Researcher: The target is a bacterial creatininase family protein.

Target sequence: MRYELMFPDQIREAIDKNTPVALALGVLEYHGEHLCPGVDTLVVQRALEMLEDDMELIVLPPFYYGAGSYAVAGPERKGGVHIDAETLNKFARQLFYNLLRIGFRNVYVFFHHQSENFVSGMPTDLAFRLAAKQEIFAFIENEKGDGWWGEDTASANYYEEHDSGTDPFSWIRVEPFMSGEAQKQWPIDHAGEQETSLMMAFAPDGVDMKRFDGKQWYAQSAVKANMDYANKAKAFILDDLKKRMSK

Starting minibinder: SAYRALERLVRAVVRRRRRRRASDEERSSIFFAVLMLATVVFDELGDPFDFFAFYRRFRRVEAEDYRRR

A model of the two together, with the target as the first chain:
């Protein structure tokens, strides 16, 4: 169910049922001439849309404006968009605060692109992960007062709640789109065999192999992309996402 | 413990930045970088209560630094 199309009584019902709420998180980044810049967000968003038919799920509007590394190309005439990690963290803090105020306690943020460099820029998922921790803390602090941490009642059931997945950190989970097992079977690349095959499965409208020019060092394996690879990865990823959200 | 090591790091950064008279922007960026590092560290440890304890202390240190302007 798309959140932006839900009527308020449907939103309240979903809160009462603790229905999972999912956000596709990614970046606009150059992926060679054969792929659109939205690969990272589109594979996640389209997977979530497929799961809407298979489970009770709220899908938030996707977020495309992550931190780009420019390792693969600058923005000039290539379509990349970069937002810095501090700005992303501030955005995510406000988003999460509002989701908690609305009443959601079962939020998933799935990220496909993990750009990682504390020196020149920080990954989008890490900025959102920090924001989740910051806003959960602030939300509890506003309800229980400044000294809530270390109070006997505040910590009395924490380890039991954590073991059962009912602790406050479980309210908002920022996780990779592809599990570690999925990444072992279909190794991460950039616009190569893996991402091109994933796009063939999830967002074929963003793939055009007639545009492939062979000029990007990272994209050479894109010629190996195929539907057998794509269908196996899709089936595994969809089953895994459904299991991760069905707790 | 990692909590105490990170807290010592934060306090050392505050003392160094004060001596160097760093701009508000530089100081804010360093505090943000420390929080990002702490997120990675405590996620690997698997106990979010350690992050909460660190973050509670971190906010007090950050607030004290701004008030001393």
């Amino acid at each position: 169910m798309r959140y932006e199309l839900m009527f308020p009584d449907q939103i309240r019902e979903a809160i009462d049922k603790n229905t999972p709420v999912a956000l596709a998180l990614g970046v606009l980044e150059y992926h060679g001439e054969h792929l659109c810049p939205g690969v990272d967000t589109l594979v996640v968003q389209r997977a979530l849309e497929m799961l809407e038919d298979d489970m009770e799920l709220i899908v938030l509007p996707p977020f495309y404006y992550g931190a780009g590394s420019y390792a693969v190309a600058g923005p000039e005439r290539k379509g990349g968009v970069h937002i810095d990690a501090e700005t992303l963290n501030k955005f995510a803090r406000q988003l999460f605060y509002n989701l908690l105020r609305i009443g959601f306690r079962n939020v998933y943020v799935f990220f496909h692109h993990q750009s990682e460099n504390f020196v020149s820029g920080m990954p989008t998922d890490l900025a959102f992960r920090l924001a989740a921790k910051q806003e959960i803390f602030a939300f509890i602090e506003n309800e229980k007062g400044d000294g809530w941490w270390g109070e006997d009642t505040a910590s009395a059931n924490y380890y039991e709640e954590h073991d059962s997945g009912t602790d406050p950190f479980s309210w908002i989970r920022v996780e990779p789109f592809m599990s570690g097992e999925a990444q072992k079977q279909w190794p991460i690349d950039h616009a190569g065999e893996q991402e091109t095959s994933l796009m063939m499965a999830f967002a074929p409208d963003g793939v055009d192999m007639k545009r492939f020019d062979g000029k990007q060092w990272y994209a050479q394996s894109a010629v190996k992309a195929n539907m057998d690879y794509a269908n196996k990865a899709k089936a595994f990823i969809l089953d895994d996402l459904k299991k991760r959200m069905s707790k | 413990s990692a909590y105490r090591a990170l807290e010592r790091l934060v306090r050392a950064v505050v003392r160094r930045r004060r001596r160097r008279r760093a701009s508000d922007e530089e100081r804010s960026s360093i505090f943000f970088a420390v929080l990002m590092l702490a997120t990675v560290v405590f996620d690997e440890l698997g106990d979010p209560f350690d992050f909460f304890a660190f973050y509670r202390r971190f906010r007090r240190v950050e607030a004290e630094d701004y008030r001393r302007r």

Modeller: Every structure and effect on binding here is a computed prediction, presumably a reasonable guess, but not a measurement.

Researcher: Binder S28, in helix 2, only grazes target E86. Verdict on S28R?

Modeller: Predicted to be detrimental, so the starting design remains our reference. The variant has no reliable placement on the target, so contacts cannot explain the loss.

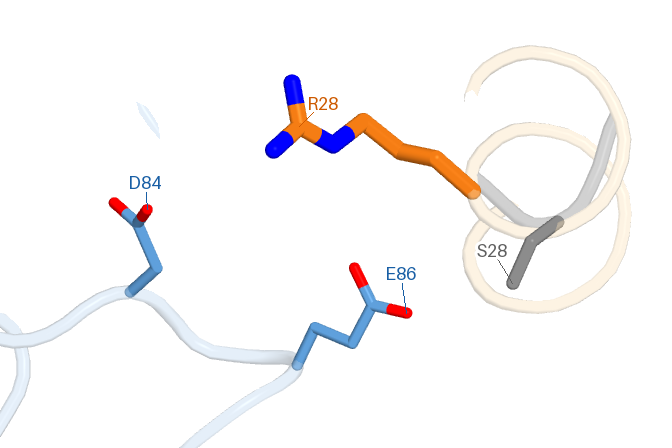
S28R near target D84 and E86, with the old side chain gray, the new one orange and target residues blue. In every panel, a dashed line is a polar contact in that particular model; some don't hold up in repeat predictions, and the text doesn't count them.

Researcher: Binder F49, in helix 3, rests against target W149 and Y158. What's the binding verdict on F49L?

Modeller: Indifferent: no real change is predicted, and F49 stays. Leucine keeps both partners and adds target Y159, suggesting that this position needs no aromatic ring.

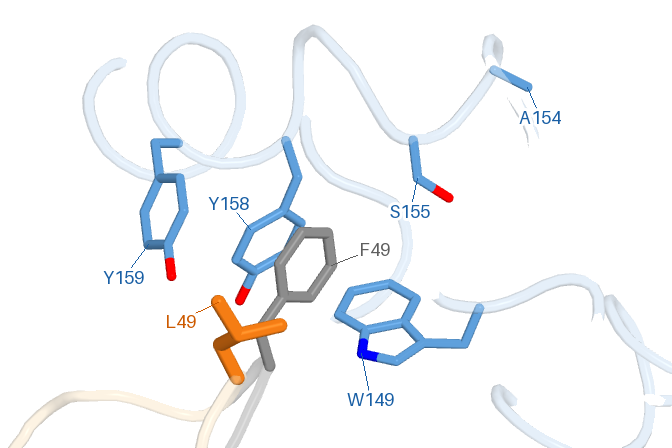
F49L near target W149, Y158 and Y159.

Researcher: Binder M36, in helix 2, nestles against target M122, L126, A127 and L130. Sort M36S: stronger binder, weaker binder or no change?

Modeller: A weaker binder, as modelled, with an uncertain pose. Serine is probably too small and polar to cover this hydrophobic patch.

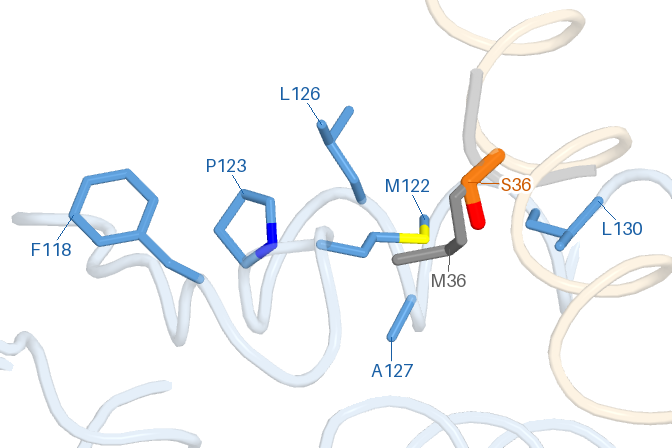
M36S near target M122, L126, A127 and L130.

Researcher: Binder F32, in helix 2, contacts target A85, E86, N89 and L130. In helix 3, P48 touches target Y158 and H162, and R59 forms a salt bridge with target E141. Would F32H+P48M+R59V outcompete the reference?

Modeller: No, it is predicted to lose badly, and no convincing complex emerges. A more polar ring, the missing proline or the lost charge pair could each contribute, but their effects cannot be separated.

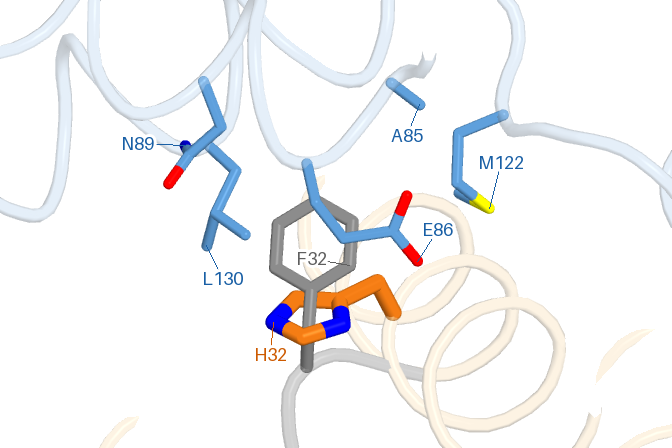
F32H near target A85, E86, N89 and L130.

Researcher: Binder S29, in helix 2, hydrogen-bonds to target E86. Pick the word for S29A's binding: stronger or weaker?

Modeller: Much weaker in the prediction, with no dependable pose. Alanine lacks the hydroxyl, so that hydrogen bond may help position the helix.

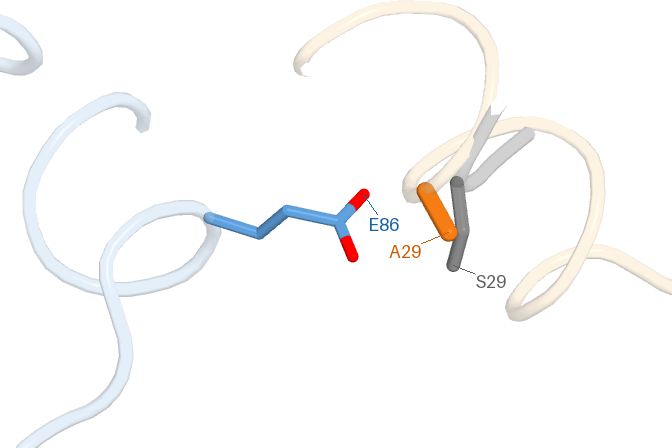
S29A laid onto the earlier design's pose, near target E86.

Researcher: Binder V40, in helix 2, touches target L126. Verdict on V40L?

Modeller: Predicted to be strongly detrimental. The new contacts are uncertain, but leucine is also hydrophobic, so its size or shape is the likely problem.

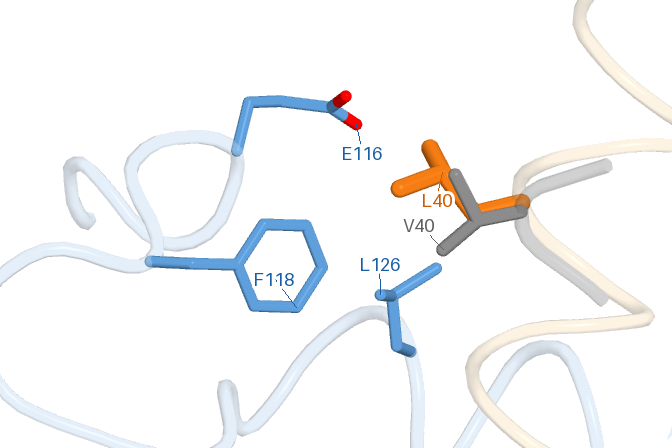
V40L near target E116, F118 and L126.

Researcher: Binder D43, in helix 2, forms salt bridges with target R129 and K133. What's the binding verdict on D43N?

Modeller: Unfavorable: weaker binding is expected, and the placement becomes doubtful. Asparagine is similar in size but neutral, suggesting that these basic target residues favor a negative partner.

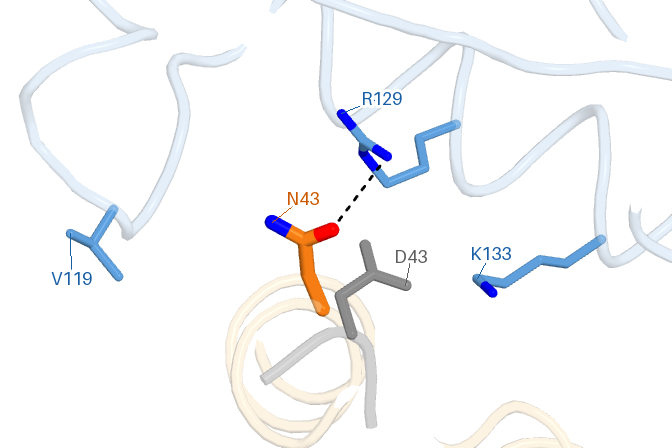
D43N near target R129 and K133.

Researcher: Binder R17 in helix 1 and D50 in helix 3 make no lasting target contact, while S28 brushes target E86. Where does R17S+S28R+D50G belong: stronger binder, weaker binder or no change?

Modeller: A far stronger binder by prediction, and it becomes the reference. S17 and G50 make no consistent contact either, and R28 only skims target E86, so contacts don't explain the gain. S28R alone did worse, which points to the other substitutions or to the combination, without singling one out.

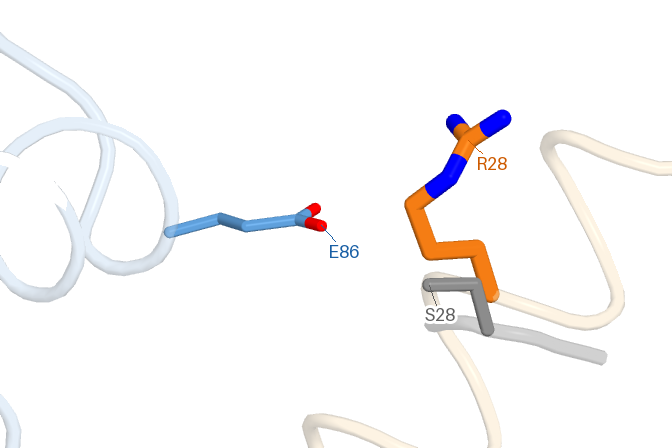
S28R near target E86.

Researcher: Binder D65, in helix 3, has no regular target partner. Would D65F outcompete the new reference?

Modeller: Plausibly not; they are modelled as evenly matched, so D65 stays. Phenylalanine finds no partner either, probably because it lies too far from the interface.

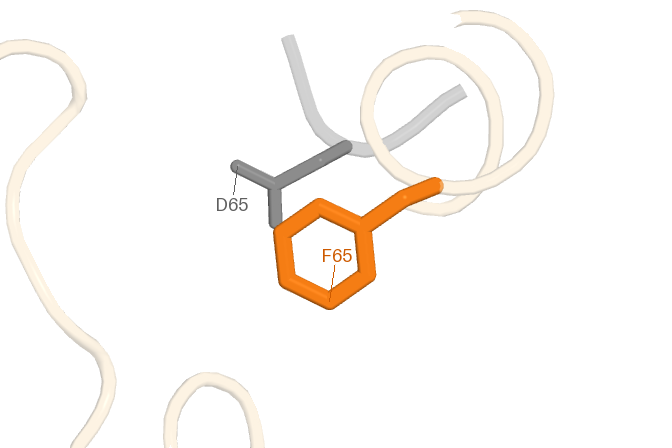
D65F, with no target residue close enough to draw.

Researcher: Binder F51, in helix 3, lies against target L130 and K133. Is binding stronger or weaker with F51E?

Modeller: Far weaker, as computed, and the pose is unresolved. Glutamate might seem to suit a lysine, but the ring probably covers the leucine and the lysine's hydrocarbon stem, where burying a charge is costly.

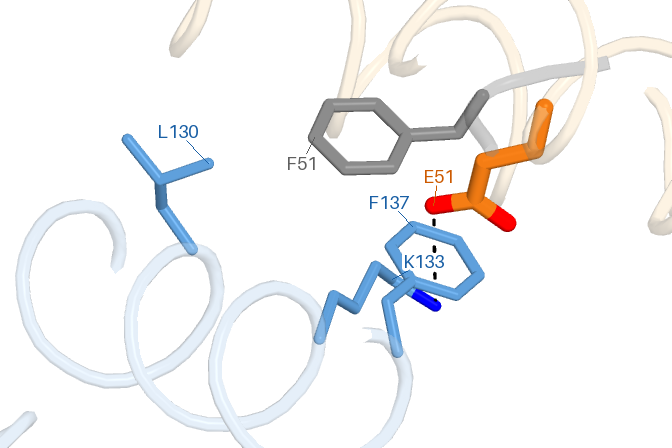
F51E near target L130, K133 and F137.

Researcher: Binder I30, in helix 2, makes no persistent target contact. Verdict on I30A?

Modeller: Beneficial in the prediction, and it joins the reference. Alanine doesn't engage the target either, so contacts offer no explanation. It might alter how the binder's own helices fit together.

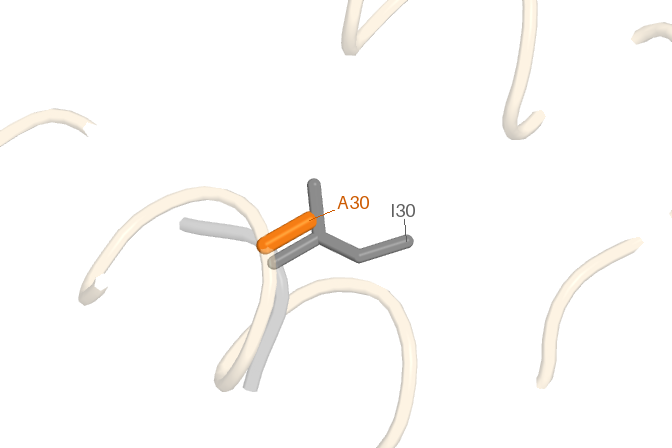
I30A, with no target residue within drawing range.

Researcher: Binder R27, also in helix 2, likewise lacks a stable target partner. What's the binding verdict on R27V?

Modeller: Favorable: stronger binding is predicted, and it is carried forward. Valine itself stays out of the interface, but binder R28 gains a salt bridge with target E86, and binder R59 now leans on target F137. The benefit may be indirect, through a small shift in how the binder sits.

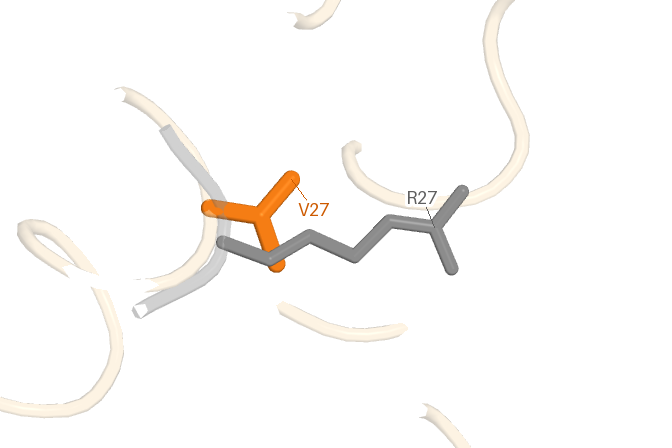
R27V, with no target residue near enough to show.

Researcher: Binder F49 still contacts target W149 and Y158. Sort F49V: stronger binder, weaker binder or no change?

Modeller: No real change is expected, so the reference keeps F49. Valine holds target Y158 and trades W149 for Y159. As with leucine, a smaller hydrophobic side chain seems sufficient for this aromatic patch.

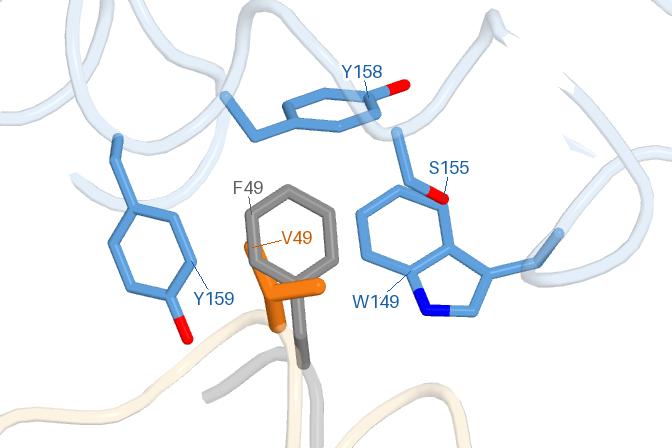
F49V near target W149, Y158 and Y159.

Researcher: In the current reference, binder P48 sits against target Y158 and F169. Would P48W outcompete it?

Modeller: No, it is expected to lose. Tryptophan keeps target F169 and reaches K133 but gives up Y158. Compact proline may fit better, or help shape the start of helix 3.

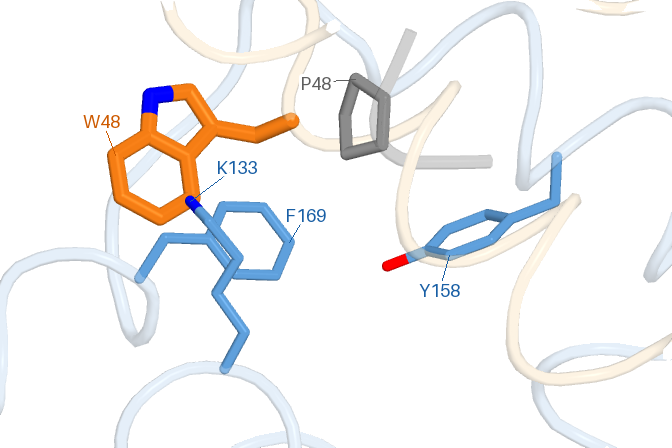
P48W near target K133, Y158 and F169.

Researcher: Binder F52, in helix 3, is surrounded by target K133, F137, W148, W149 and F169. Which word fits F52Y's binding: stronger or weaker?

Modeller: Weaker, by prediction. Tyrosine retains only target F137 and W149. Its added hydroxyl probably fits poorly in this largely aromatic pocket and displaces the ring.

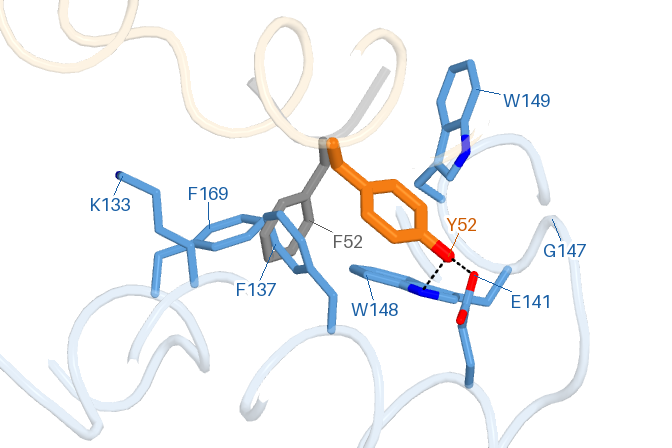
F52Y near target K133, F137, W148, W149 and F169.

Researcher: Binder Y55, in helix 3, lies along target Q134 and F137. Verdict on Y55I?

Modeller: Severely detrimental, as modelled. Isoleucine loses target Q134 and scarcely reaches F137. Elsewhere, binder P48 picks up target H162, while binder F52 loses target K133. A shorter, branched side chain apparently cannot replace the ring's broad face.

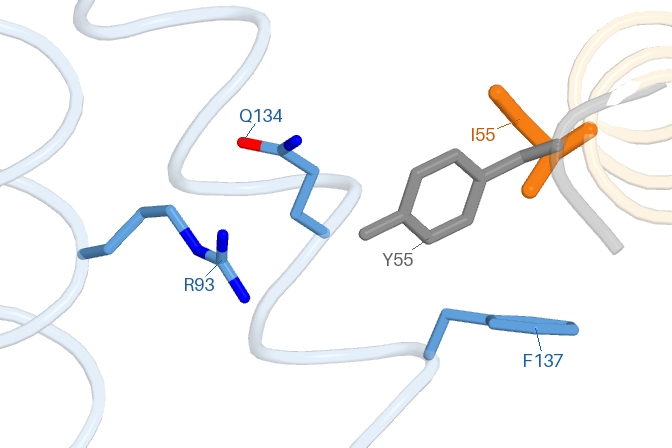
Y55I near target R93, Q134 and F137.

Researcher: Binder F49 meets target W149 and Y158, F51 meets target L130 and K133, and Y55 meets target Q134 and F137. What's the binding verdict on F49I+F51D+Y55F?

Modeller: Unfavorable: much weaker predicted binding, with no trustworthy pose. F51D is a plausible suspect, since glutamate there did badly and position 49 tolerated other hydrophobic residues. Still, none of these substitutions is isolated, and Y55F may contribute.

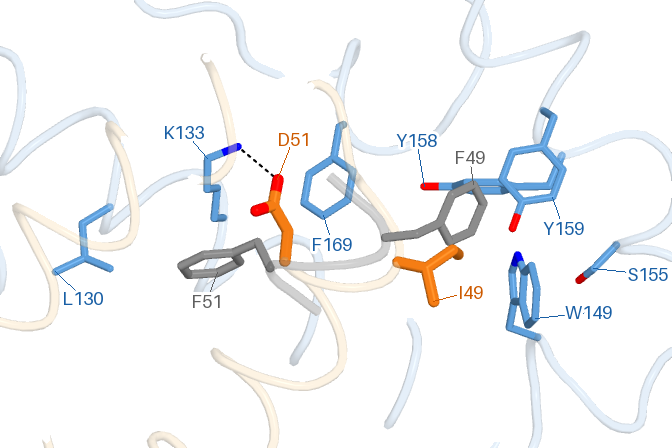
F49I+F51D near target L130, K133, W149 and Y158.

Researcher: Which design comes out best overall?

Modeller: The one carrying R17S+R27V+S28R+I30A+D50G. It is predicted to bind far better than the start, and its interface is modelled with confidence.

Final sequence: SAYRALERLVRAVVRRSRRRRASDEEVRSAFFAVLMLATVVFDELGDPFGFFAFYRRFRRVEAEDYRRR

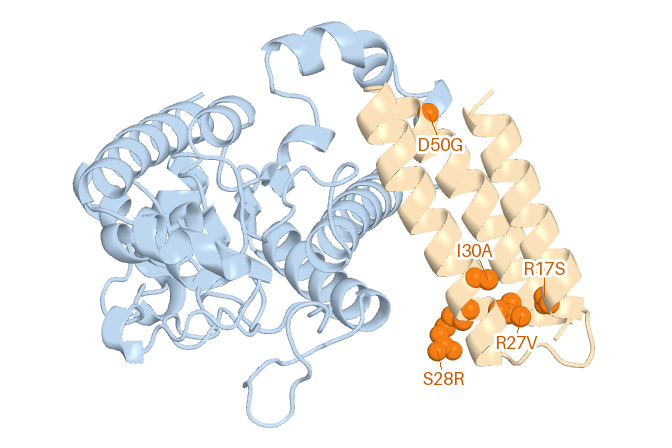
The whole final complex, with the target pale blue, the binder pale orange and side chains that differ from the start as orange spheres.

Researcher: What does this target want from a binder?

Modeller: The predictions favor a hydrophobic face across binder helices 2 and 3. F32, L35, M36 and F51 gather around target L130, while a compact V40 meets target L126. The target's aromatic residues suit proline at binder position 48, phenylalanine at 52 and tyrosine at 55, whereas 49 accepts phenylalanine, leucine or valine.

Around that face, the favored design pairs charges: binder D43 with target R129 and K133, binder R59 with target E141, and binder R28 with target E86. That last pairing depends on context and puts the arginine near the like charge of target K90. Binder S29 is worth keeping, although its hydrogen bond is absent from the final interface.

The predictions argue against a small polar residue at binder position 36, an acid at 51, losing the charge at 43 or the ring at 55, and extra bulk at 40, 48 or 52. They favor preserving the contact face while varying positions outside it, as with valine at 27 and alanine at 30.